# Tuning a minibinder for the chemotaxis protein CheW

Target, CheW from Planctomycetaceae (possibly a single domain): MDDPQSTHQNKNATGDPLPVRQYVSFRVAGQLFGIPVESVQEVLNPQQISRTPKSRSEISGLLNLRGQIVTAVDLRRRLGLAADPAVSPMNVVCRFDEESFSFLVDEVGDVIDLPASSLEPVPGTVDTLWKSLSRGIYQLDHELFLVLDLDAVMSFENEYRKSA

Starting binder, 83 residues: MSEIERKIRRLRELEREMARLDEVEDNDALERVIDEYFRVYDELKALLRAQGVSDEEIRRRGGVGRVQAKIYLQEARERRARQ

Modelled complex:
């Protein structure tokens, strides 16, 4: 049961609460993406990554976070984008299925508060792969903000079957 | 040591303290340290702006600590809500 004072402060015309969602934002190849803050364990400056032999191309290797082994996922490759060897990627460490993994991104942005009611379906003009990896979009002043679907991003098995 | 260098050193100390307090789940102390982190960050930002440093460069000098503090704050709020 919600705190009554909180409920009174953020209501629509019918008295229902106006939910706000918080996202950790980041960029890959200039495109702004976000992940719900609840799914993010921490953000990190560039880390040393130990390559794994014969791993999928989307897997850059492993990180050691204070004794925890964390899989590093190359978001550029997952999104079908060209590598940029001049980038020292930063890390958005997320929780998934009781494990942690790190999305390698070009730049960590900020925590953005957005109304849940403003989340829109991904438009049909967006690339089919990106649409399949996104939960929805927000239209910001001068750019789109794509909300990633962590389940879809981590479902390499489905992507493998499509390409076979 | 310059005033800017002292504030950067202070931010790094506060980042370490936030990580420790989050790990032991001391929500009250964590929130107090996060409040001080943002106060020091705003002071550093004002000093750098007065020297003509761009907002983009100010964000780079601050590192990921500002975002990490917001993540810790959300986690503390969630822990409190589950009580």
């Amino acid at each position: 049961m919600d705190d009554p004072q909180s409920t009174h402060q953020n209501k629509n015309a019918t008295g229902d609460p106006l939910p706000v969602r918080q996202y950790v934002s980041f960029r890959v190849a200039g495109q702004l993406f976000g992940i719900p803050v609840e799914s993010v364990q921490e953000v990190l400056n560039p880390q040393q990554i130990s390559r794994t032999p014969k791993s999928r191309s989307e897997i850059s290797g492993l990180l050691n976070l204070r004794g925890q082994i964390v899989t590093a996922v190359d978001l550029r490759r997952r999104l079908g984008l060209a590598a940029d060897p001049a980038v020292s990627p930063m890390n958005v460490v997320c929780r998934f299925d009781e494990e942690s993994f790190s999305f390698l991104v070009d730049e960590v942005g900020d925590v953005i508060d957005l109304p849940a009611s403003s989340l829109e379906p991904v438009p049909g003009t967006v690339d089919t792969l990106w649409k399949s990896l996104s939960r929805g979009i927000y239209q910001l002043d001068h750019e789109l903000f794509l909300v990633l679907d962590l389940d879809a991003v981590m479902s390499f098995e489905n992507e493998y079957r499509k390409s076979a | 040591m310059s005033e800017i260098e002292r504030k950067i050193r202070r931010l790094r100390e506060l980042e370490r303290e936030m990580a420790r307090l989050d790990e032991v789940e001391d929500n009250d102390a964590l929130e107090r340290v996060i409040d001080e982190y943002f106060r020091v960050y705003d002071e550093l930002k004002a000093l750098l702006r007065a020297q003509g440093v761009s907002d983009e460069e100010i964000r780079r000098r601050g590192g990921v600590g500002r975002v990490q503090a917001k993540i810790y704050l959300q986690e503390a709020r969630e822990r409190r809500a589950r009580q």

The binder lays its fourth helix across a site built mostly from strands. Its Val64, Val67 and Ile71 gather around target Val43, whose backbone forms a hydrogen bond with binder Gln68. Binder Arg66 and Lys70 form salt bridges with target Asp110, binder Gln74 rests on target Val37, and binder Glu75 pairs with target Arg95.

All structures and binding effects here are computed predictions, not experimental findings. Each round alters the template, meaning the best design so far. Residues belong to the binder unless assigned to the target; both chains have an Arg66.

## Round 1: Arg66→Phe, Lys70→Ala, Gln74→Glu

How does this variant compare with the starting design in affinity?

Result: It is predicted to fall far short, so the start remains the template. No reliable bound arrangement emerges. Removing both positive partners of target Asp110 while adding an acid is a plausible cause, but there are no new contacts to check this against.

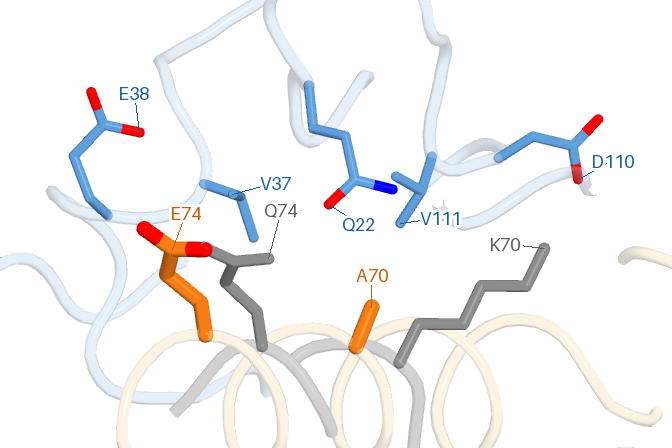
Gln74→Glu and Lys70→Ala, with old side chains gray, new ones orange, and target residues, including Val37 and Asp110, blue. These views use one predicted model apiece and draw its polar contacts as dashes; the text goes by what most predictions agree on, which may be fewer bonds.

## Round 2: Arg9→Ala, Val64→Pro, Arg66→Phe, Gln74→His

Do these substitutions tend to improve or spoil binding?

Result: Seemingly neither, in the model, and the template stays. Pro64 keeps valine's packing and adds target Met90, while Phe66 gives up the salt bridge to target Asp110. His74 still meets target Val37, and position 9 makes no lasting contact. A gain and a loss may be cancelling.

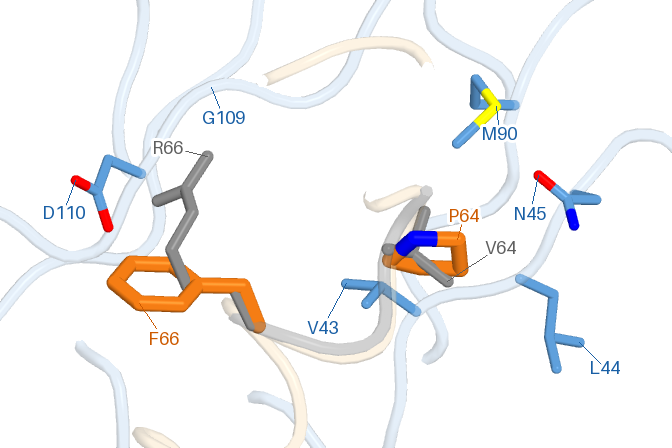
Val64→Pro and Arg66→Phe beside target Val43, Met90 and Asp110.

## Round 3: Ala19→Gln, Arg39→Ala, Gln74→Tyr, Glu75→Asp

Is this set likely to improve, impair or maintain binding?

Result: A large improvement is predicted, and all four substitutions enter the template. Tyr74 spreads its broad ring over target Val37 and Glu38, where glutamine reached only the valine. Gln19 gives the first helix a contact with target Arg66. Asp75 preserves the salt bridge to target Arg95, and position 39 stays off the interface. The added packing probably helps, though no substitution is tested alone.

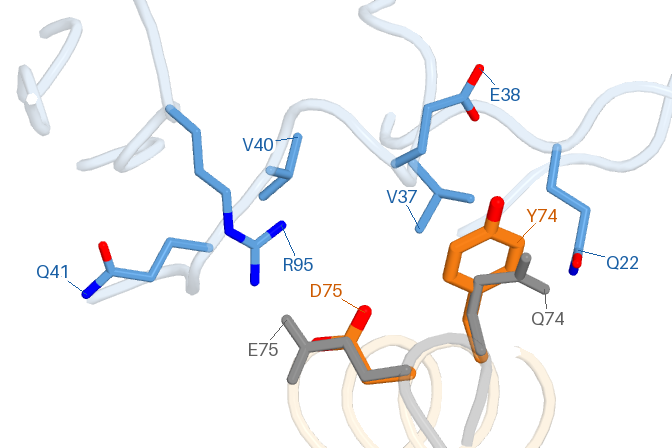
Gln74→Tyr and Glu75→Asp beside target Val37, Glu38 and Arg95.

## Round 4: Val64→Pro, Val67→Thr, Tyr74→His, Ala76→Ile

Is the effect on affinity positive, negative or null?

Result: About null, as computed, so nothing is kept. Thr67 gains a hydrogen bond to the backbone of target Gly109 but leaves target Asp110. Pro64 reaches target Met90 but loses target Val108 and the backbone hydrogen bond to target Asn45, consistent with proline's lack of an amide hydrogen. His74 keeps tyrosine's partners, Ile76 has none, and Ile71 slips off target Glu42. The trades appear to balance.

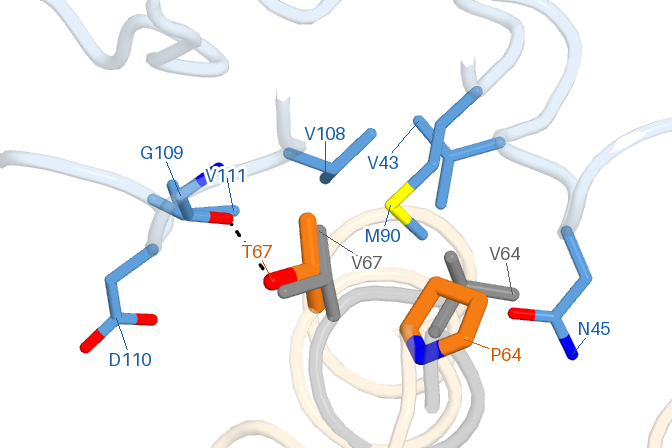
Val64→Pro and Val67→Thr near target Asn45, Met90 and Gly109.

## Round 5: Val64→Leu, Ile71→Leu, Asp75→Leu

Would these three leucines leave the design binding any differently?

Result: Yes, more weakly by prediction, and the template stands. Leu64 and Leu71 both touch more of the target, but Leu75 surrenders the salt bridge to target Arg95 and only grazes target Gln41. The backbone hydrogen bond to target Asn45 also goes. Wider hydrophobic contact need not mean a better fit.

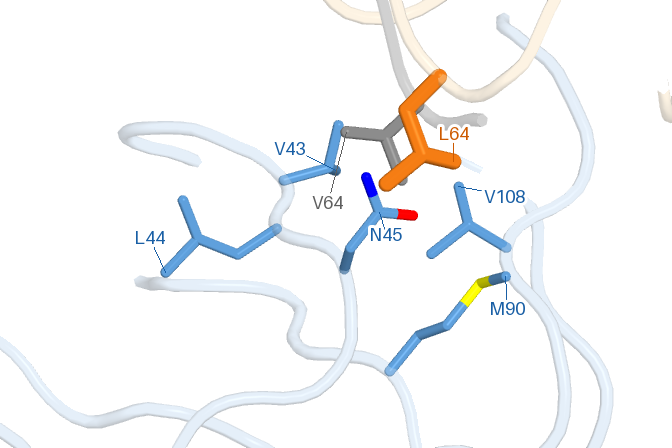
Val64→Leu among target Val43, Asn45, Met90 and Val108.

## Round 6: Glu23→Met, Gln68→His, Asp75→Ile, Arg77→Ile

How would you characterise the effect on binding?

Result: Very unfavourable: predicted binding suffers greatly, and the variant is dropped. It cannot be placed on the target with confidence. In the template, Glu23 and Asp75 pair with target Arg66 and Arg95 respectively, and Gln68 bonds to the backbone of target Val43. Disturbing these polar contacts together may be too much.

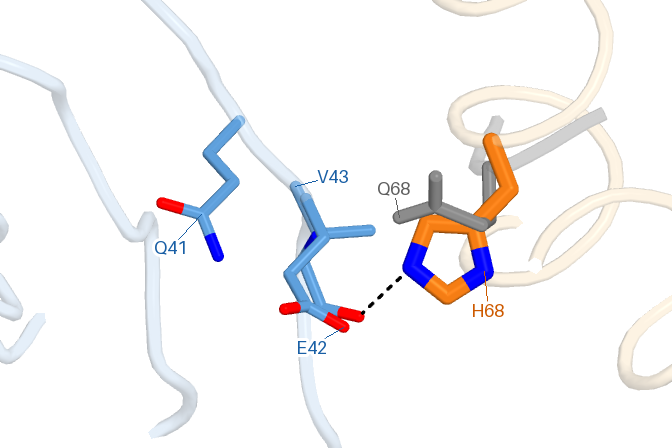
Gln68→His beside target Gln41, Glu42 and Val43.

## Round 7: Phe38→Met, Val67→Thr, Asp75→Asn

How does this variant's affinity compare with the template's?

Result: It outperforms the template in the prediction and replaces it. Threonine, shaped much like valine, keeps the packing against target Val43 and Val108 and offers a hydroxyl to the backbone of target Gly109. Asn75 lets go of target Arg95, so that salt bridge appears dispensable, and position 38 has no steady contact. The new hydrogen bond is an attractive explanation, but it also appears in round 4 without a net gain, so the accompanying substitutions seem to matter.

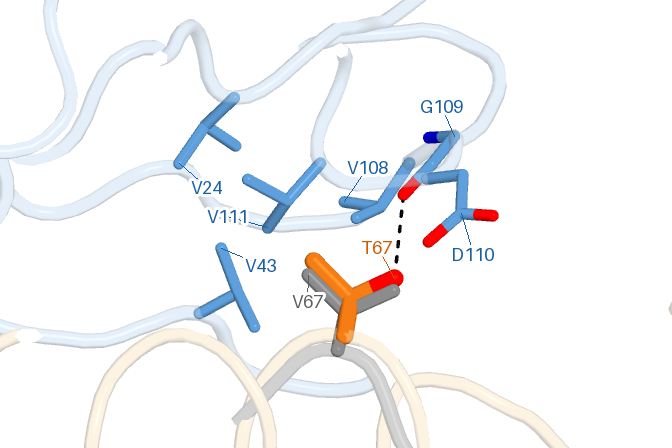
Val67→Thr near target Val43, Val108 and Gly109.

## Round 8: Glu23→Gln, Arg66→Met, Thr67→Ile

Does this combination tend to improve or spoil binding?

Result: It tends to spoil modelled binding and is not kept. Ile67 packs more widely but has no hydroxyl for target Gly109. Met66 abandons target Asp110, and Gln23 loses a faint contact with target Arg66. Val64 also loses its hydrogen bond to target Asn45, and both it and Gln68 shed some packing, suggesting a less well seated helix.

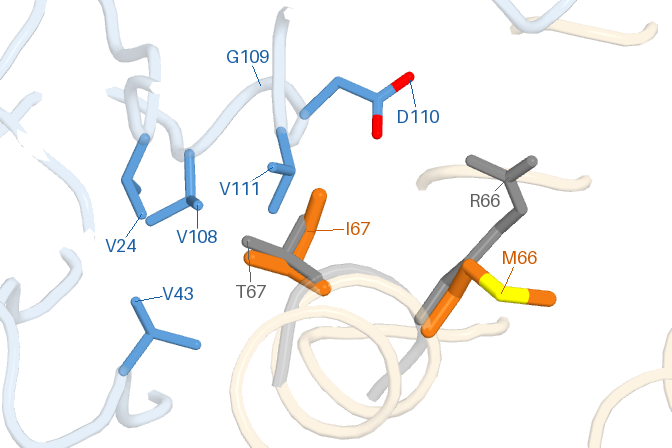
Thr67→Ile and Arg66→Met near target Val43, Gly109 and Asp110.

## Round 9: Arg9→Ala, Val64→Gly, Arg66→Lys, Tyr74→His

Would you expect binding to be improved, impaired or maintained?

Result: It is expected to be severely impaired, and the template stays. Without a side chain, Gly64 merely brushes target Val43, and Ile71 loses that residue too. Lys66 keeps the positive charge but scarcely reaches target Asp110. Since Ala9 and His74 both appear in the neutral round 2, suspicion falls on positions 64 and 66, especially the flexible glycine.

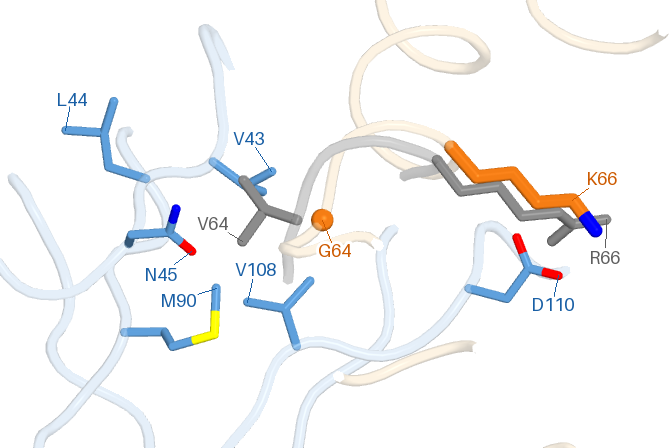
Val64→Gly and Arg66→Lys beside target Val43, Asn45 and Asp110.

## Round 10: Gln19→Ala, Lys70→Arg, Tyr74→Ser

Is the change in affinity positive, negative or null?

Result: Negative, as computed, so the variant is set aside. Ala19 no longer reaches target Arg66, and the small Ser74 loses target Glu38. Arg70 moves its salt bridge from target Asp110 to target Asp113 and bonds to the backbone of target Val111. Meanwhile, Glu78 comes close to the like-charged target Glu38, and Val64 loses its hydrogen bond. Arginine's new contacts apparently cannot cover these costs.

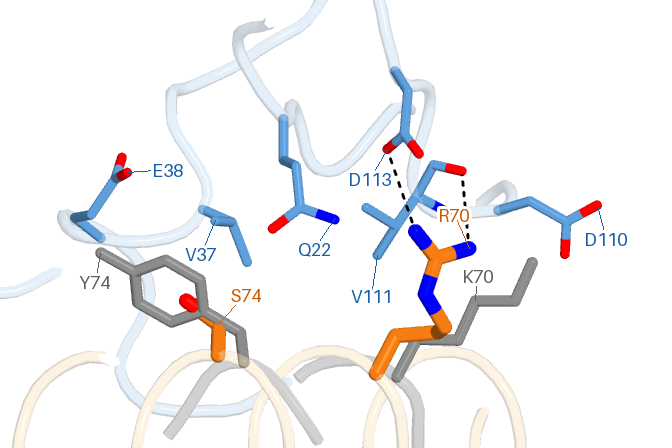
Lys70→Arg and Tyr74→Ser near target Glu38, Asp110, Val111 and Asp113.

## Round 11: Val64→Gln, Gln68→His, Tyr74→Phe

Would this variant bind any differently from the template?

Result: Yes, far more weakly in the model, and it is discarded. His68 and Phe74 reproduce their predecessors' contacts, but Gln64 holds on to target Val43 alone. Thr67 and Ile71 lose packing as well. A long polar side chain probably suits valine's snug position poorly, with effects that spread along the helix.

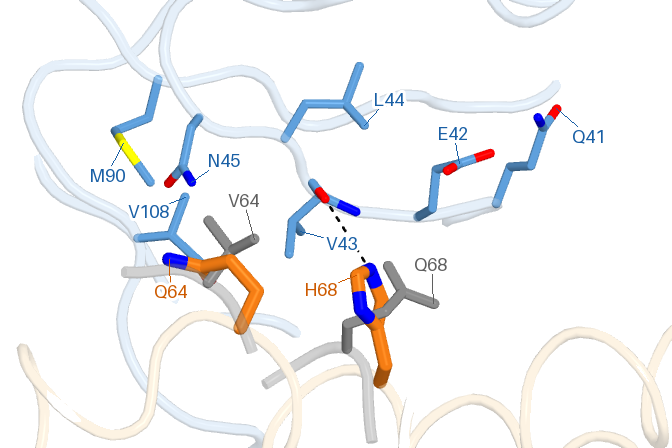
Val64→Gln and Gln68→His beside target Glu42, Val43 and Asn45.

## Round 12: Glu23→Val, Ile71→Val, Tyr74→Phe

How is the effect of these substitutions best described?

Result: Strongly unfavourable for predicted binding, so the template is unchanged. Val71, just one carbon smaller than isoleucine, loses target Val24, Glu42 and Val43 and meets only target Val40. Phe74 packs as tyrosine does, and Val23 gives up only a glancing contact. Position 71 is the likeliest cause, although a role for tyrosine's hydroxyl cannot be excluded.

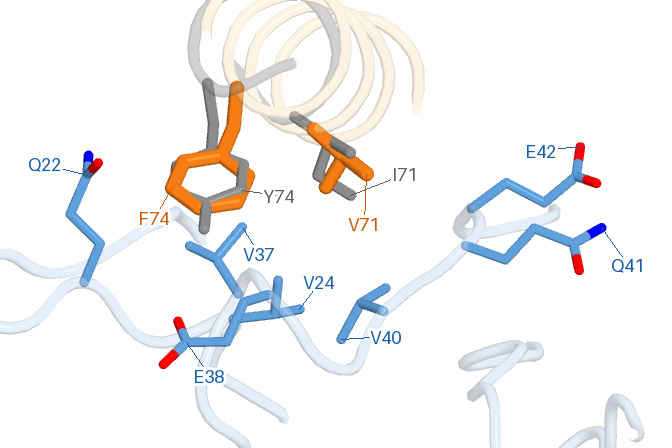
Ile71→Val and Tyr74→Phe near target Val24, Val37, Glu38 and Val40.

## Round 13: Gln19→Glu, Gly63→Lys, Val64→Leu, Lys70→Leu

How does this design measure up to the template in affinity?

Result: It is predicted to fall far short and is not adopted. Glu19 forms a salt bridge with target Arg66 but sits near the acidic target Glu42. Lys63, in a loop, pairs with target Glu107. However, neither Leu70 nor Arg66 now bridges to target Asp110, and Leu64 again lacks the hydrogen bond to target Asn45. The new charge pairs seem a poor exchange for the old interactions.

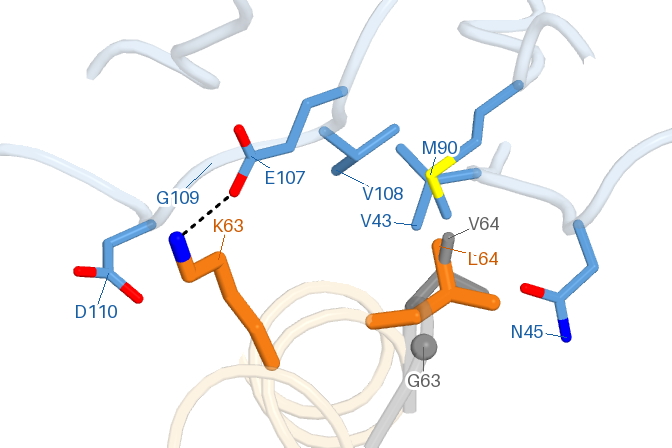
Val64→Leu and Gly63→Lys near target Asn45, Glu107 and Asp110.

## Round 14: Gln19→Lys, Glu23→Asp, Gln68→Tyr

Do these changes tend to help or spoil binding?

Result: They spoil it badly in the prediction, and none is kept. Lys19 brings a positive charge up to target Arg66, which Asp23 does not reach. Tyr68 bonds to target Glu42 in place of the backbone of target Val43. Val64 also loses packing on target Asn45, and binder Arg66 loses its salt bridge. Repulsion and the bulky ring may both displace the binder.

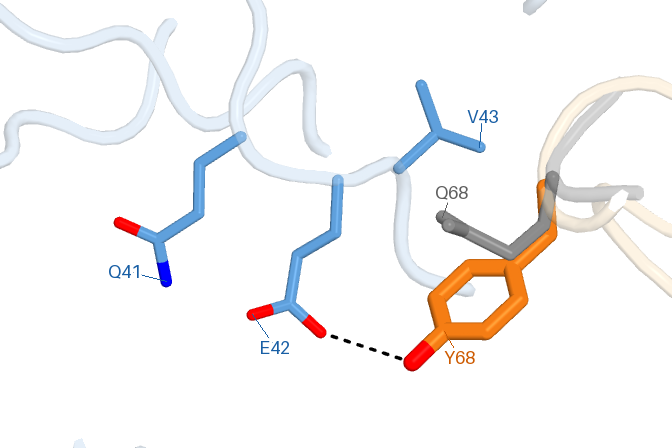
Gln68→Tyr beside target Gln41, Glu42 and Val43.

## Round 15: Gln19→Pro, Arg66→Tyr, Thr67→Val, Tyr74→His

Is this set likely to improve, impair or maintain binding?

Result: A large impairment is predicted, and the template holds. Pro19 loses target Arg66 and may distort the first helix. Tyr66 only skims target Asp110, and Val67 lacks the hydroxyl for target Gly109. His74 exchanges packing on target Glu38 for a hydrogen bond to target Gln22, apparently too little compensation.

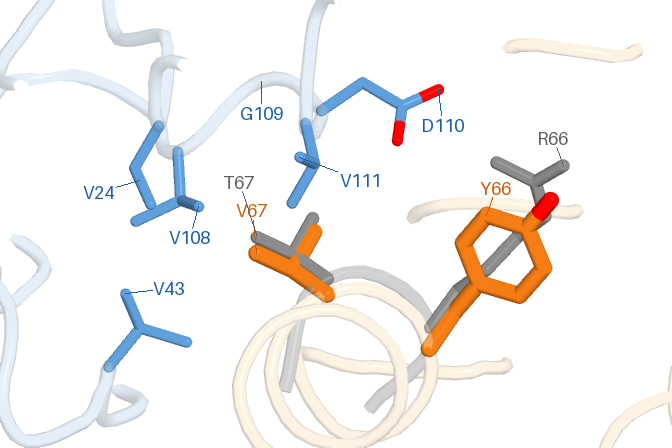
Thr67→Val and Arg66→Tyr near target Val108, Gly109 and Asp110.

## Round 16: Val64→His, Thr67→Phe, Lys70→Asn, Tyr74→Val

Is the effect on affinity positive, negative or null?

Result: Strongly negative, as computed, and the variant is dropped. The model finds no dependable binding position, so any explanation is tentative. Rings at 64 and 67 may crowd target Val43 and Val108, while Asn70 removes a charge that faces target Asp110.

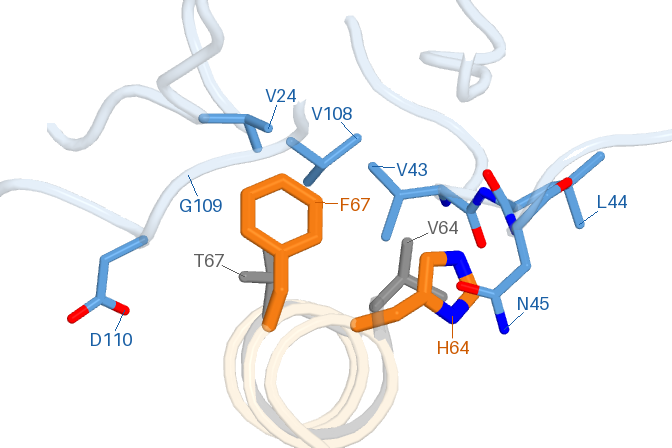
Thr67→Phe and Val64→His, with the variant laid onto the template's pose, near target Val43, Asn45 and Val108.

## Round 17: Arg66→Asn, Thr67→Val, Tyr74→His

Would these substitutions make the design bind any differently?

Result: Yes, weaker binding is expected, so the template stays. The short, neutral Asn66 hardly meets target Asp110. Val67 packs there but forfeits the hydrogen bond to target Gly109, and Val64 loses its own to target Asn45. With His74 keeping tyrosine's partners, the missing polar contacts are a reasonable explanation.

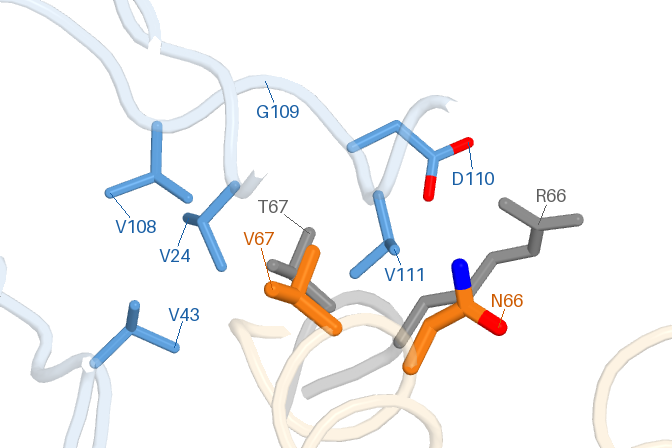
Thr67→Val and Arg66→Asn near target Val43, Gly109 and Asp110.

## Round 18: Asp42→Leu, Arg66→Phe, Tyr74→His, Asn75→Gln

How would you characterise this combination's effect?

Result: Unfavourable: modelled binding suffers, and the template is retained. Phe66 lies against target Asp110 but cannot pair with its charge. Gln75 gains a hydrogen bond to the backbone of target Gln41, His74 keeps its packing, and Leu42 stays off the target. The lost salt bridge may matter, but Phe66 and His74 are tolerated in round 2, so the contacts explain this only partly.

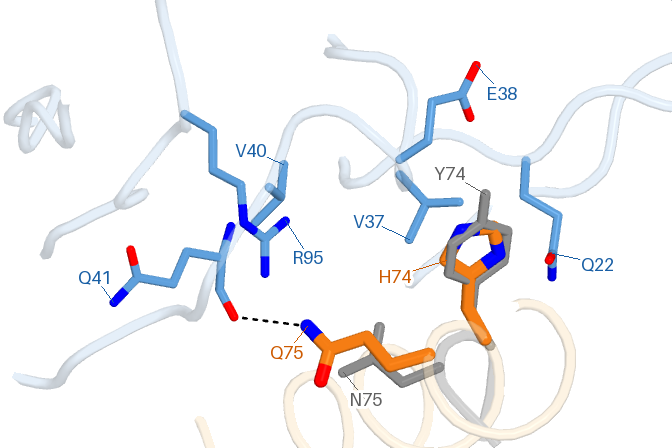
Tyr74→His and Asn75→Gln near target Val37, Glu38 and Gln41.

## The resulting design

The best design overall comes from round 7: MSEIERKIRRLRELEREMQRLDEVEDNDALERVIDEYMAVYDELKALLRAQGVSDEEIRRRGGVGRTQAKIYLYNARERRARQ

It carries Ala19→Gln, Phe38→Met, Arg39→Ala, Val67→Thr, Gln74→Tyr and Glu75→Asn. It is predicted to bind far better than the start, with a confidently modelled interface.

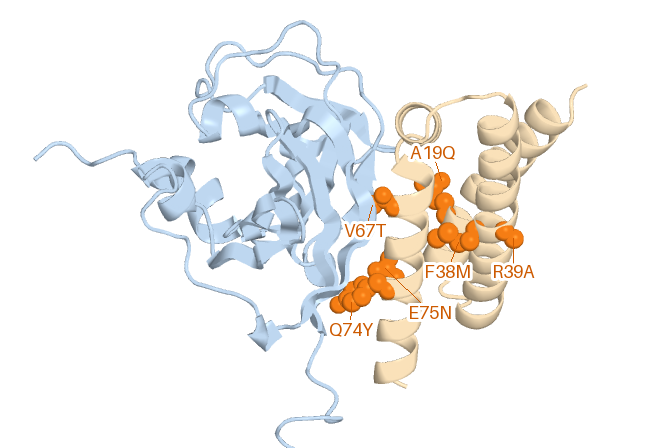
The final complex, with the target pale blue, the binder pale orange, and side chains that differ from the start as orange spheres.

## What CheW wants from a binder

The predictions favour a helix that fits closely around target Val43: compact valine at 64, threonine at 67 and isoleucine at 71. They also favour hydrogen bonds along this patch, from the backbone of Val64 to target Asn45, and from Thr67 and Gln68 to the target backbone at Gly109 and Val43.

Around that core, the preferred design sets Arg66 and Lys70 against target Asp110, a tyrosine at 74 over target Val37 and Glu38, and a neutral glutamine at 19 beside target Arg66. Position 75 needs no salt bridge.

Because substitutions always come in groups, each preference is an inference. With that caution, the predictions argue against glycine or larger side chains at 64, bulk at 67, rings at 68, shortening 71, placing like charges together, and giving up the charge pairing with target Asp110 for contacts elsewhere.